# Designing a minibinder for 5-formyltetrahydrofolate cyclo-ligase

Our target is 5-formyltetrahydrofolate cyclo-ligase from Bacillaceae.

Target sequence, possibly a single domain: MDKKTLRRKMSDQLQSMDRIAYEHRSYLIASCLTATSEWKNATTIGITMSHFPEVDTWQLIRAGWAMGKRMVIPKCMAVTKEMKFKEITSFDQLEIVYMNLFEPIREQKDIHSKEIDLLIVPGLAFNHRGYRVGFGGGYYDRYLERFQGETISLAFSEQVMEGLPYENHDLPVEKIITDQEIIIC

Starting minibinder: ELEELRRRFVERAEEVVEESDVEDPEERVRNYRSVFEENEDFILDDWRNGVSLDEIIDKAEYAIERFFQ

Modelled complex:
Amino acid sequence: MDKKTLRRKMSDQLQSMDRIAYEHRSYLIASCLTATSEWKNATTIGITMSHFPEVDTWQLIRAGWAMGKRMVIPKCMAVTKEMKFKEITSFDQLEIVYMNLFEPIREQKDIHSKEIDLLIVPGLAFNHRGYRVGFGGGYYDRYLERFQGETISLAFSEQVMEGLPYENHDLPVEKIITDQEIIIC
Amino acid sequence: ELEELRRRFVERAEEVVEESDVEDPEERVRNYRSVFEENEDFILDDWRNGVSLDEIIDKAEYAIERFFQ
């Protein structure tokens, strides 16, 4: 199965998840993540602002603030092909962008990759070796080439599969947390 | 104004995609067009408020990374 077909099938499957299941399964994943040593030891955590049907990260960002963590959110720069992480200390430092997504406002401080202790790496599908299929822009793969901190992906259990198509430039994450298990890659 | 902005947006998107290593450049350009079509009022408002074309493209790229295959 090619990446385009996989992306469409997985997206359709996740979009069918009802809201109660989405909320509960996301809570289980968040509870598991916050109990890990990687989370507990991190001072600065990089994480995306989730959009349904991605694992809900809004609760994790609030938890991180409550635990005294610096939470940094990506902003993609299409012209330069780079991804910048910016600290937010409240959700009112976000702006709505196209398709009702959220990014940090331009004025927020850039945080260098060397300052990020734990990076929560998004993906659409994963295998047990930590490889991912994303959405084709390669931002995280390029970022991971120079990233030296810990990496964890969050996924619903159906996003982990055998026979995942991936390319030579793809880089694996170290751990995947699902609503059913922790996978050490 | 809107049609001129669409033309400039697509032209800039084509340049950005040409300089990239995306898997399917023609599909990527179509995705930019789709973001423009679904967000015409928002994009026009950004433009009128002085948001640069490159920043508008950056916002569209973010949407593509999250919604389009």

Every structure and every effect on binding here is predicted by computation, and none is measured.

## Helix 3 and the target strand around Tyr98

Round 1 makes three edits in the binder's third helix: Glu55→Tyr, Asp58→Glu and Lys59→Phe. By the model, the result is less likely to bind. In the parent, our best design so far, Glu55 forms a salt bridge with target Arg106, Asp58 hydrogen-bonds to the backbone of target Ala78 and Val79, and Lys59 lies against target Val97 and Tyr98. The variant cannot be placed reliably, so we can only suspect the lost charges or the longer acid.

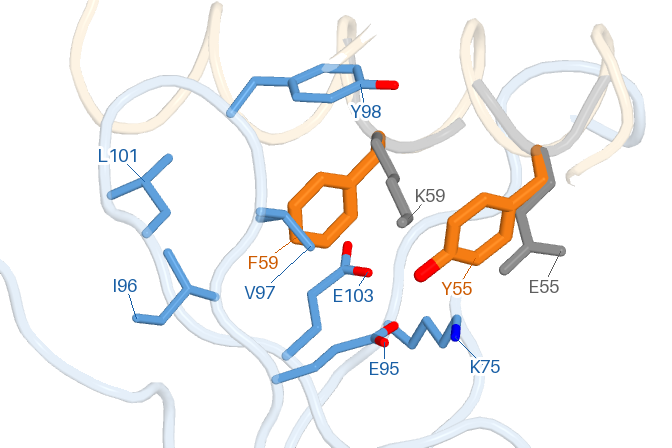
Lys59→Phe and Glu55→Tyr overlaid on the parent's pose, with old side chains gray, new ones orange, and target residues including Glu95, Val97 and Tyr98 blue. The close-ups each come from a single predicted structure, whose polar contacts are dashed; the text follows the consensus of the predictions, so the two can differ.

Round 2 tries Glu27→Asp, Glu55→Asp and Ile56→Tyr, and the predicted chance of binding falls. The two glutamates pair with target Lys4 and Arg106, while Ile56 touches target Tyr98. Aspartate keeps the charge with less reach, and tyrosine needs more room than isoleucine. Either could matter, but the new pose is too uncertain to tell.

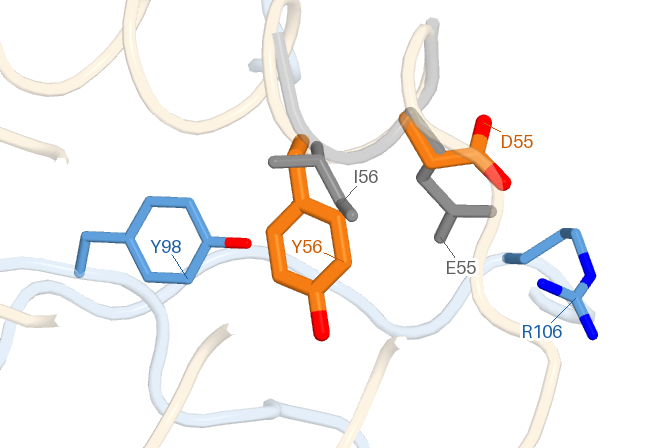
Glu55→Asp and Ile56→Tyr overlaid on the parent's pose, with target Tyr98 and Arg106.

Round 3 brings Lys59→Arg and Phe67→Thr. The model finds this design more likely to bind, and it becomes the parent. Arg59 keeps the contacts with target Val97 and Tyr98 and adds a salt bridge to target Glu95, plausibly through its longer reach. Thr67 lets go of target His51 but stays on Met99 and Leu101. The binder's tail also shifts, taking its Phe68 toward target Ser11, Pro53 and Leu124, so the bridge is only one candidate explanation.

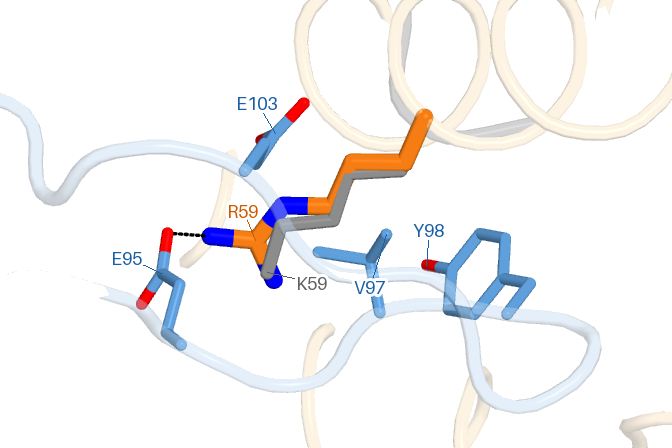
Lys59→Arg with target Glu95, Val97, Tyr98 and Glu103.

In round 4 we have Arg28→Met and Ala63→Val, and binding becomes much less likely in the model. Arg28, in helix 2, hydrogen-bonds to the backbone of target Phe135, which methionine's side chain cannot do. Ala63 sits against target Tyr98 and Met99, where a branched side chain may be too bulky. No dependable pose emerges to test either idea.

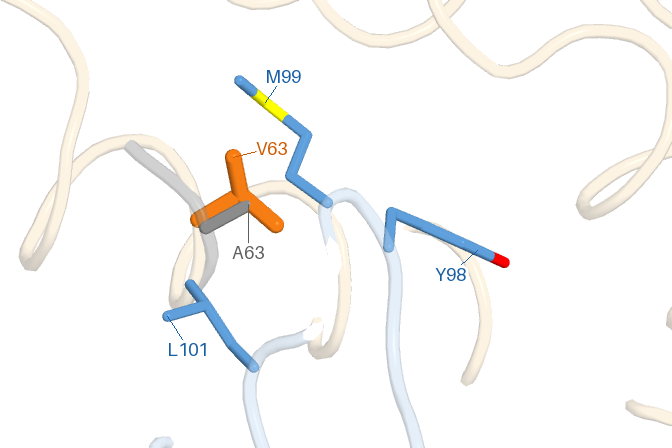
Ala63→Val with target Tyr98, Met99 and Leu101.

Round 5 combines Arg59→Tyr, Ala60→Asp and Ala63→Phe. This variant, too, is predicted to be far less likely to bind. All three original residues touch target Tyr98. The model cannot settle on a placement, but chemically we have removed the partner of target Glu95 and put a charge and a large ring where only methyl groups stood.

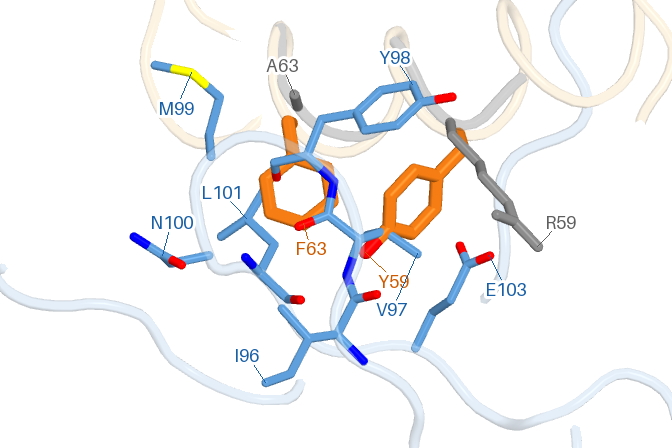
Arg59→Tyr and Ala63→Phe overlaid on the parent's pose, with target Val97, Tyr98, Met99 and Leu101.

## The binder's tail and the edge near target Ala78

Round 6 introduces Glu19→Ala, Tyr62→Phe and Phe68→Gly. The modelled likelihood of binding rises, and all three carry forward. Position 19 has no lasting hold on the target either way. Phe62 stays against target Cys76, Val97 and Leu101, but loses touch with Glu103 and gives up the hydrogen bond to Phe102's backbone. Gly68 abandons a broad patch and merely grazes target Phe135, while binder Glu65 and Gln69 gain contact with target Gly137 and Met99, respectively. With so much lost, the contacts do not readily explain the gain.

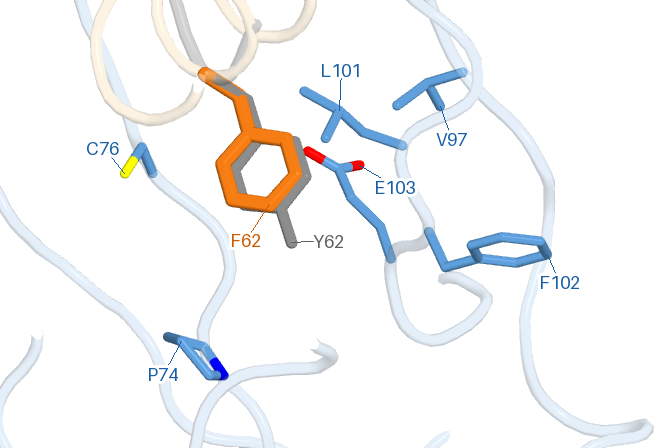
Tyr62→Phe with target Cys76, Val97, Leu101, Phe102 and Glu103.

Round 7 pairs Ser20→Asn with Ile64→Leu, and the model judges it much less likely to bind. Asn20, in the loop after helix 1, stays beside target Lys81 and adds a hydrogen bond to the backbone of target Ala78. Position 64 only skims target Phe135, before and after. Elsewhere, binder Glu23 loses its bridges to target Lys3 and Arg7, and binder Arg28 leaves target Phe135 for the like-charged Lys81. These losses may outweigh the new bond and the salt bridges gained at target Lys4 and Lys75.

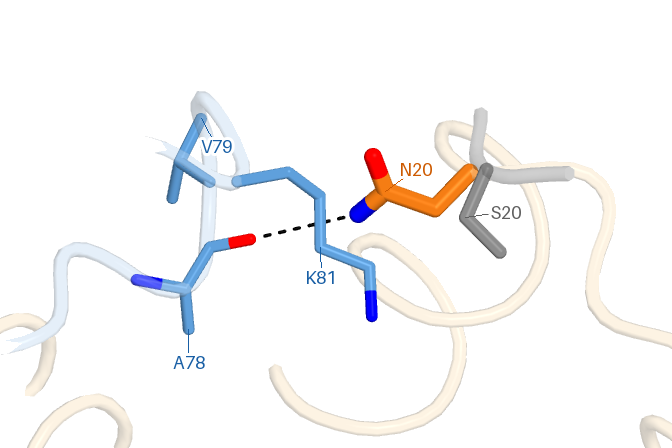
Ser20→Asn with target Ala78, Val79 and Lys81.

Round 8 tests Glu38→Arg and Glu61→Gly. The design is more likely to bind, by the model, and is our new parent. Position 38 touches target Met99 with either charge. Gly61 gives up a hydrogen bond to target Tyr139 and most of the contact with Ala78, while binder Val16, Asp54 and Ile57 come to rest on target Val79. Perhaps removing a side chain lets this edge sit closer, though neither edit is tested alone.

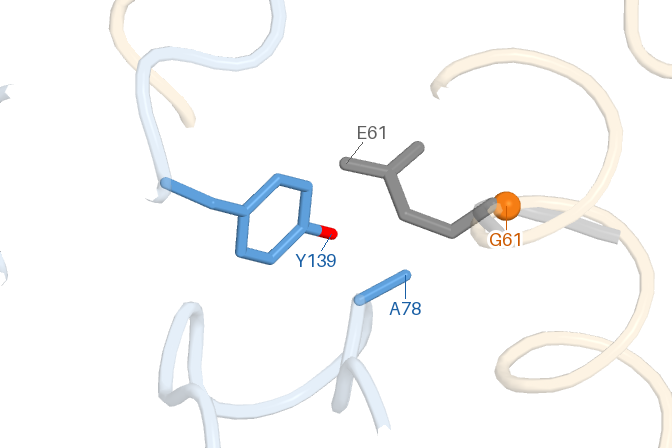
Glu61→Gly with target Ala78 and Tyr139.

## Helix 2 and the target's glycine-rich loop

Round 9 consists of Val35→Thr, Glu65→Lys and Arg66→His. The predicted chance of binding drops sharply. In the parent, Val35 touches target Tyr98, and Glu65 hydrogen-bonds to the backbone of target Gly137 while leaning on Tyr139. Arg66 bonds to the backbone of target Met49 and pairs with target Glu54. Lysine cannot accept a hydrogen bond as glutamate does, which is one possible cause, but there is no trustworthy pose to inspect.

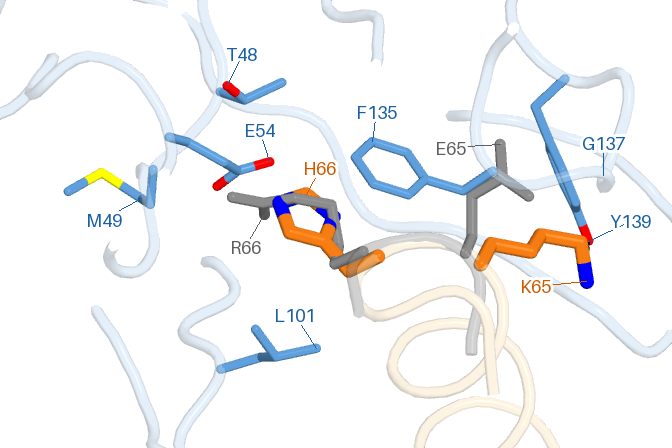
Arg66→His and Glu65→Lys with target Met49, Glu54, Gly137 and Tyr139.

With round 10 come Phe42→Met, Val51→Leu and Gln69→Val. The model rates binding as more likely, so we keep them. Met42, in helix 2, retains target Val97 and Tyr98 and releases Ile96. Position 51 still makes no consistent contact, and position 69 still touches target Met99. A flexible methionine and a nonpolar valine may suit these greasy neighbors, but no new contact accounts for the improvement.

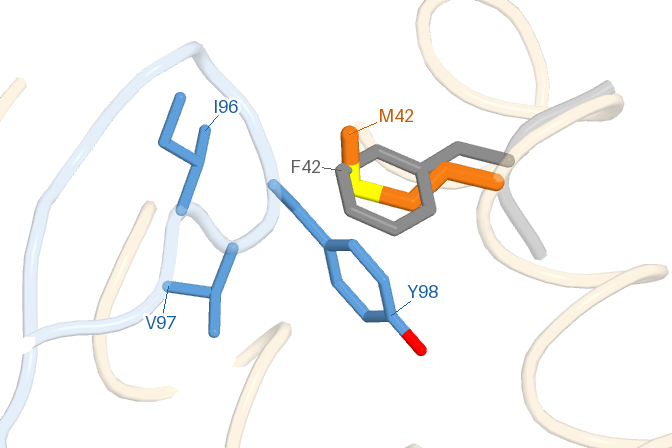
Phe42→Met with target Ile96, Val97 and Tyr98.

Round 11 applies Tyr32→Phe, Ala63→Phe and Glu65→Arg, giving a design the model considers far less likely to bind and cannot position with confidence. Tyr32 only brushes target Ala78 in the parent. The other two edits repeat earlier themes: bulk against target Tyr98 and Met99, and a positive charge replacing the acid at target Gly137. The repetition makes them suspects without separating them.

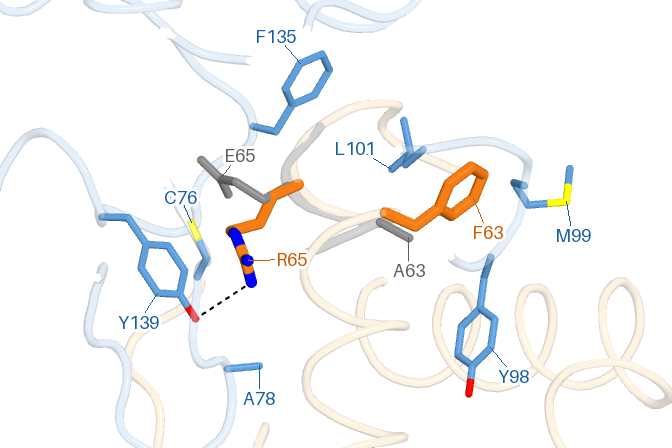
Glu65→Arg and Ala63→Phe with target Tyr98, Met99, Phe135 and Tyr139.

Round 12 makes Glu55→Ala and Glu65→Asp. Binding is much less likely, according to the model. Ala55 loses the salt bridge to target Arg106. Asp65 touches target Gly137 and Tyr139 but no longer makes the backbone hydrogen bond, suggesting that length matters here as well as charge. As in round 7, binder Arg28 loses target Phe135 and binder Glu23 loses target Lys3.

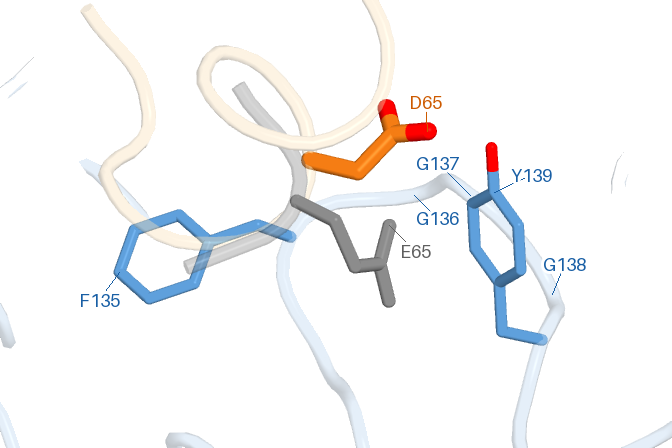
Glu65→Asp with the target stretch from Phe135 to Tyr139.

Round 13 puts together Ala19→Phe, Val22→Ile and Asn39→Tyr, and the modelled likelihood of binding falls steeply. Position 19 loses its faint touch on target Lys81, and position 22 still just grazes target Gly136. Tyr39 preserves the contact with target Tyr98 and the hydrogen bond to Met99's backbone, and now also leans on Met99. Binder Asp46 stops pressing against target Tyr98, but these small shifts leave so large a drop unexplained.

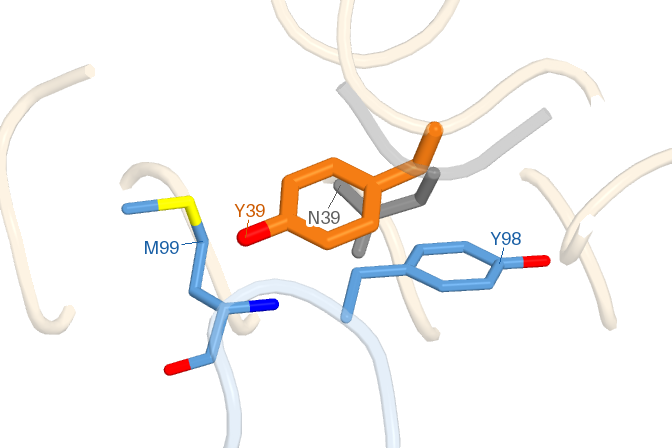
Asn39→Tyr with target Tyr98 and Met99.

## Around target Leu101 and Val79

In round 14 the edits are Arg28→Thr, Ile43→Arg and Arg66→Tyr. The model makes this variant far less likely to bind. Thr28 loses the bond to target Phe135. Arg43 trades nonpolar contact with target Tyr98 for a hydrogen bond to Val97's backbone. Tyr66 lies against target Thr48, Glu54 and Leu101 without arginine's polar bonds. Binder Arg38 and Asn39 also lose their grip on target Met99, so a disturbed helix 2 may contribute.

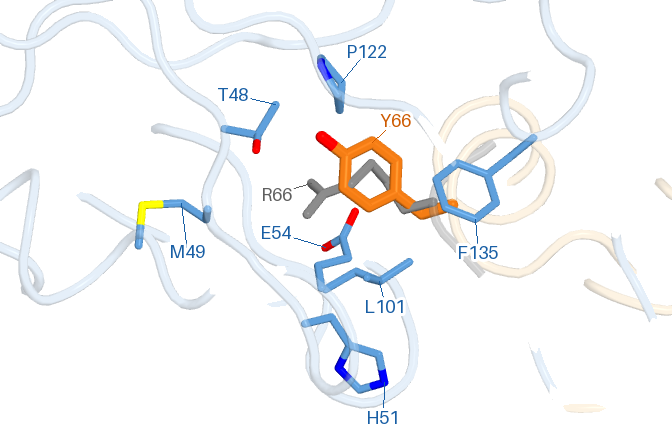
Arg66→Tyr with target Thr48, Met49, Glu54 and Leu101.

Round 15 tries Val16→Phe, Ala60→Gly and Val69→Ile, and predicted binding becomes much less likely. In helix 1, position 16 moves from target Val79 to Lys81. Gly60 hardly reaches target Tyr98, which alanine's methyl group touches, and glycine also tends to loosen a helix. Ile69 keeps target Met99. The weakened nonpolar contacts at 16 and 60 are plausible causes.

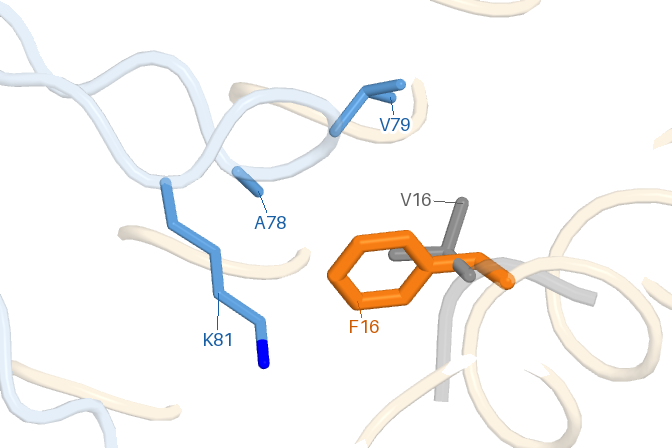
Val16→Phe with target Ala78, Val79 and Lys81.

Round 16 brings Ser34→Thr, Glu37→Asp and Arg66→Met. By the model, the variant is about as likely to bind as the parent, which stays in place. Positions 34 and 37 have no persistent target contact in either design. Met66 gives up the bonds to target Met49 and Glu54 and rests on Thr48 and Leu101. This suggests that arginine's polar bonds are dispensable if a flexible chain fills the space. It also warns us against blaming their loss for rounds 9 and 14.

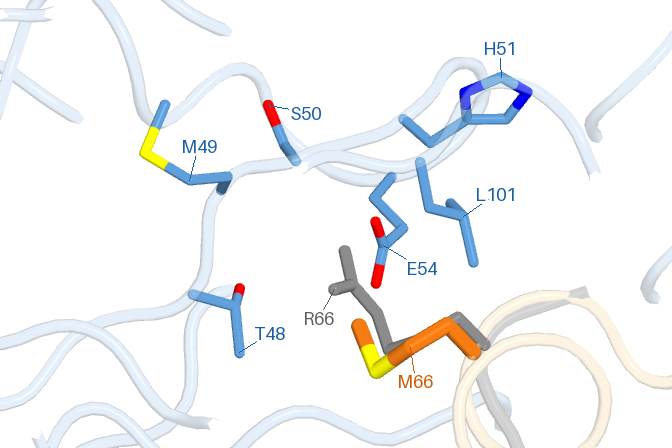
Arg66→Met with target Thr48, Met49, Glu54 and Leu101.

Round 17 pairs Arg59→His with Phe62→Trp, and the design is less likely to bind in the model's estimate. His59 keeps target Val97 and Tyr98 but loses the salt bridges that arginine now makes to Glu95 and Glu103. Trp62 keeps target Cys76, reaches Pro74 and hydrogen-bonds to Glu103, yet leaves Val97 and Leu101. The new bond apparently does not repay the lost bridges and nonpolar contacts.

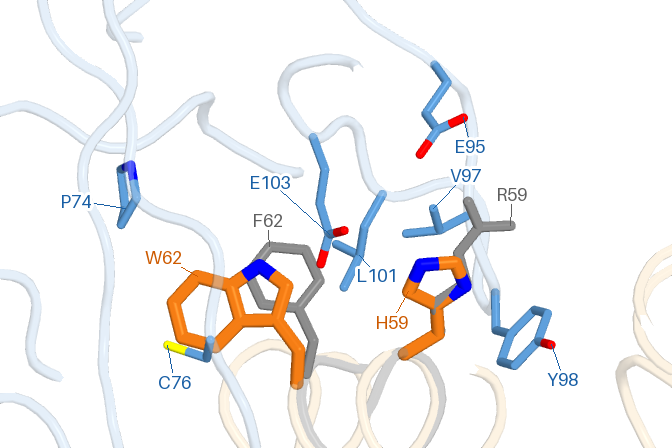
Phe62→Trp and Arg59→His with target Pro74, Cys76, Glu95, Val97, Leu101 and Glu103.

## What this target wants

The best design overall comes from round 10 and carries the edits of rounds 3, 6, 8 and 10. By the model, it is far more likely to bind than the start, and its interface is predicted with confidence.

Final minibinder: ELEELRRRFVERAEEVVEASDVEDPEERVRNYRSVFERNEDMILDDWRNGLSLDEIIDRAGFAIERTGV

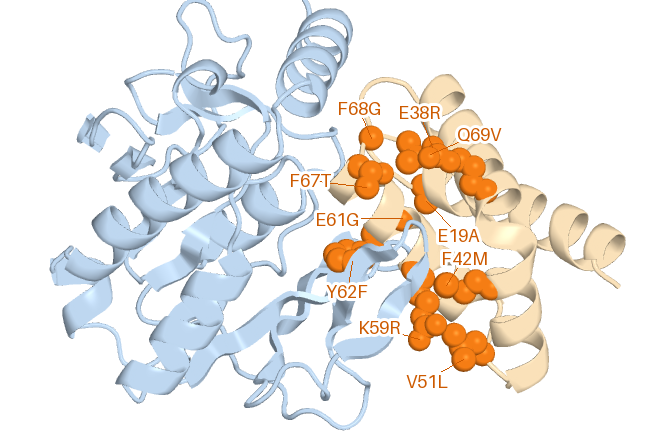
The whole final complex, with the target pale blue, the binder pale orange, and side chains that differ from the start as orange spheres.

Every round changes several residues, so our lessons about single positions are inferences. The predictions favor a close, mostly nonpolar fit around target Val97, Tyr98, Met99 and Leu101. The binder supplies it with Val35, Met42, Ile43, Ile56 and Phe62, small alanines at 60 and 63, and hydrogen bonds from Asn39 and Asp46. Binder Val16 and Ile57 cover target Val79, next to the backbone bonds made by binder Asp58.

Around that center, the predictions favor long charged side chains. These are Arg59 for target Glu95 and Glu103, Glu55 for target Arg106, and Glu23 and Glu27 for target Lys3, Lys4 and Arg7. Binder Arg28 and Glu65 hold the target backbone at Phe135 and Gly137. Position 66 appears to accept arginine or methionine, and positions 61 and 68 can do without a side chain.

The predictions argue against bulk at 63, rings at 59, shortening or reversing the acid at 65, and changes that dislodge Arg28. They also counsel against chasing an extra hydrogen bond at the expense of contacts already in place.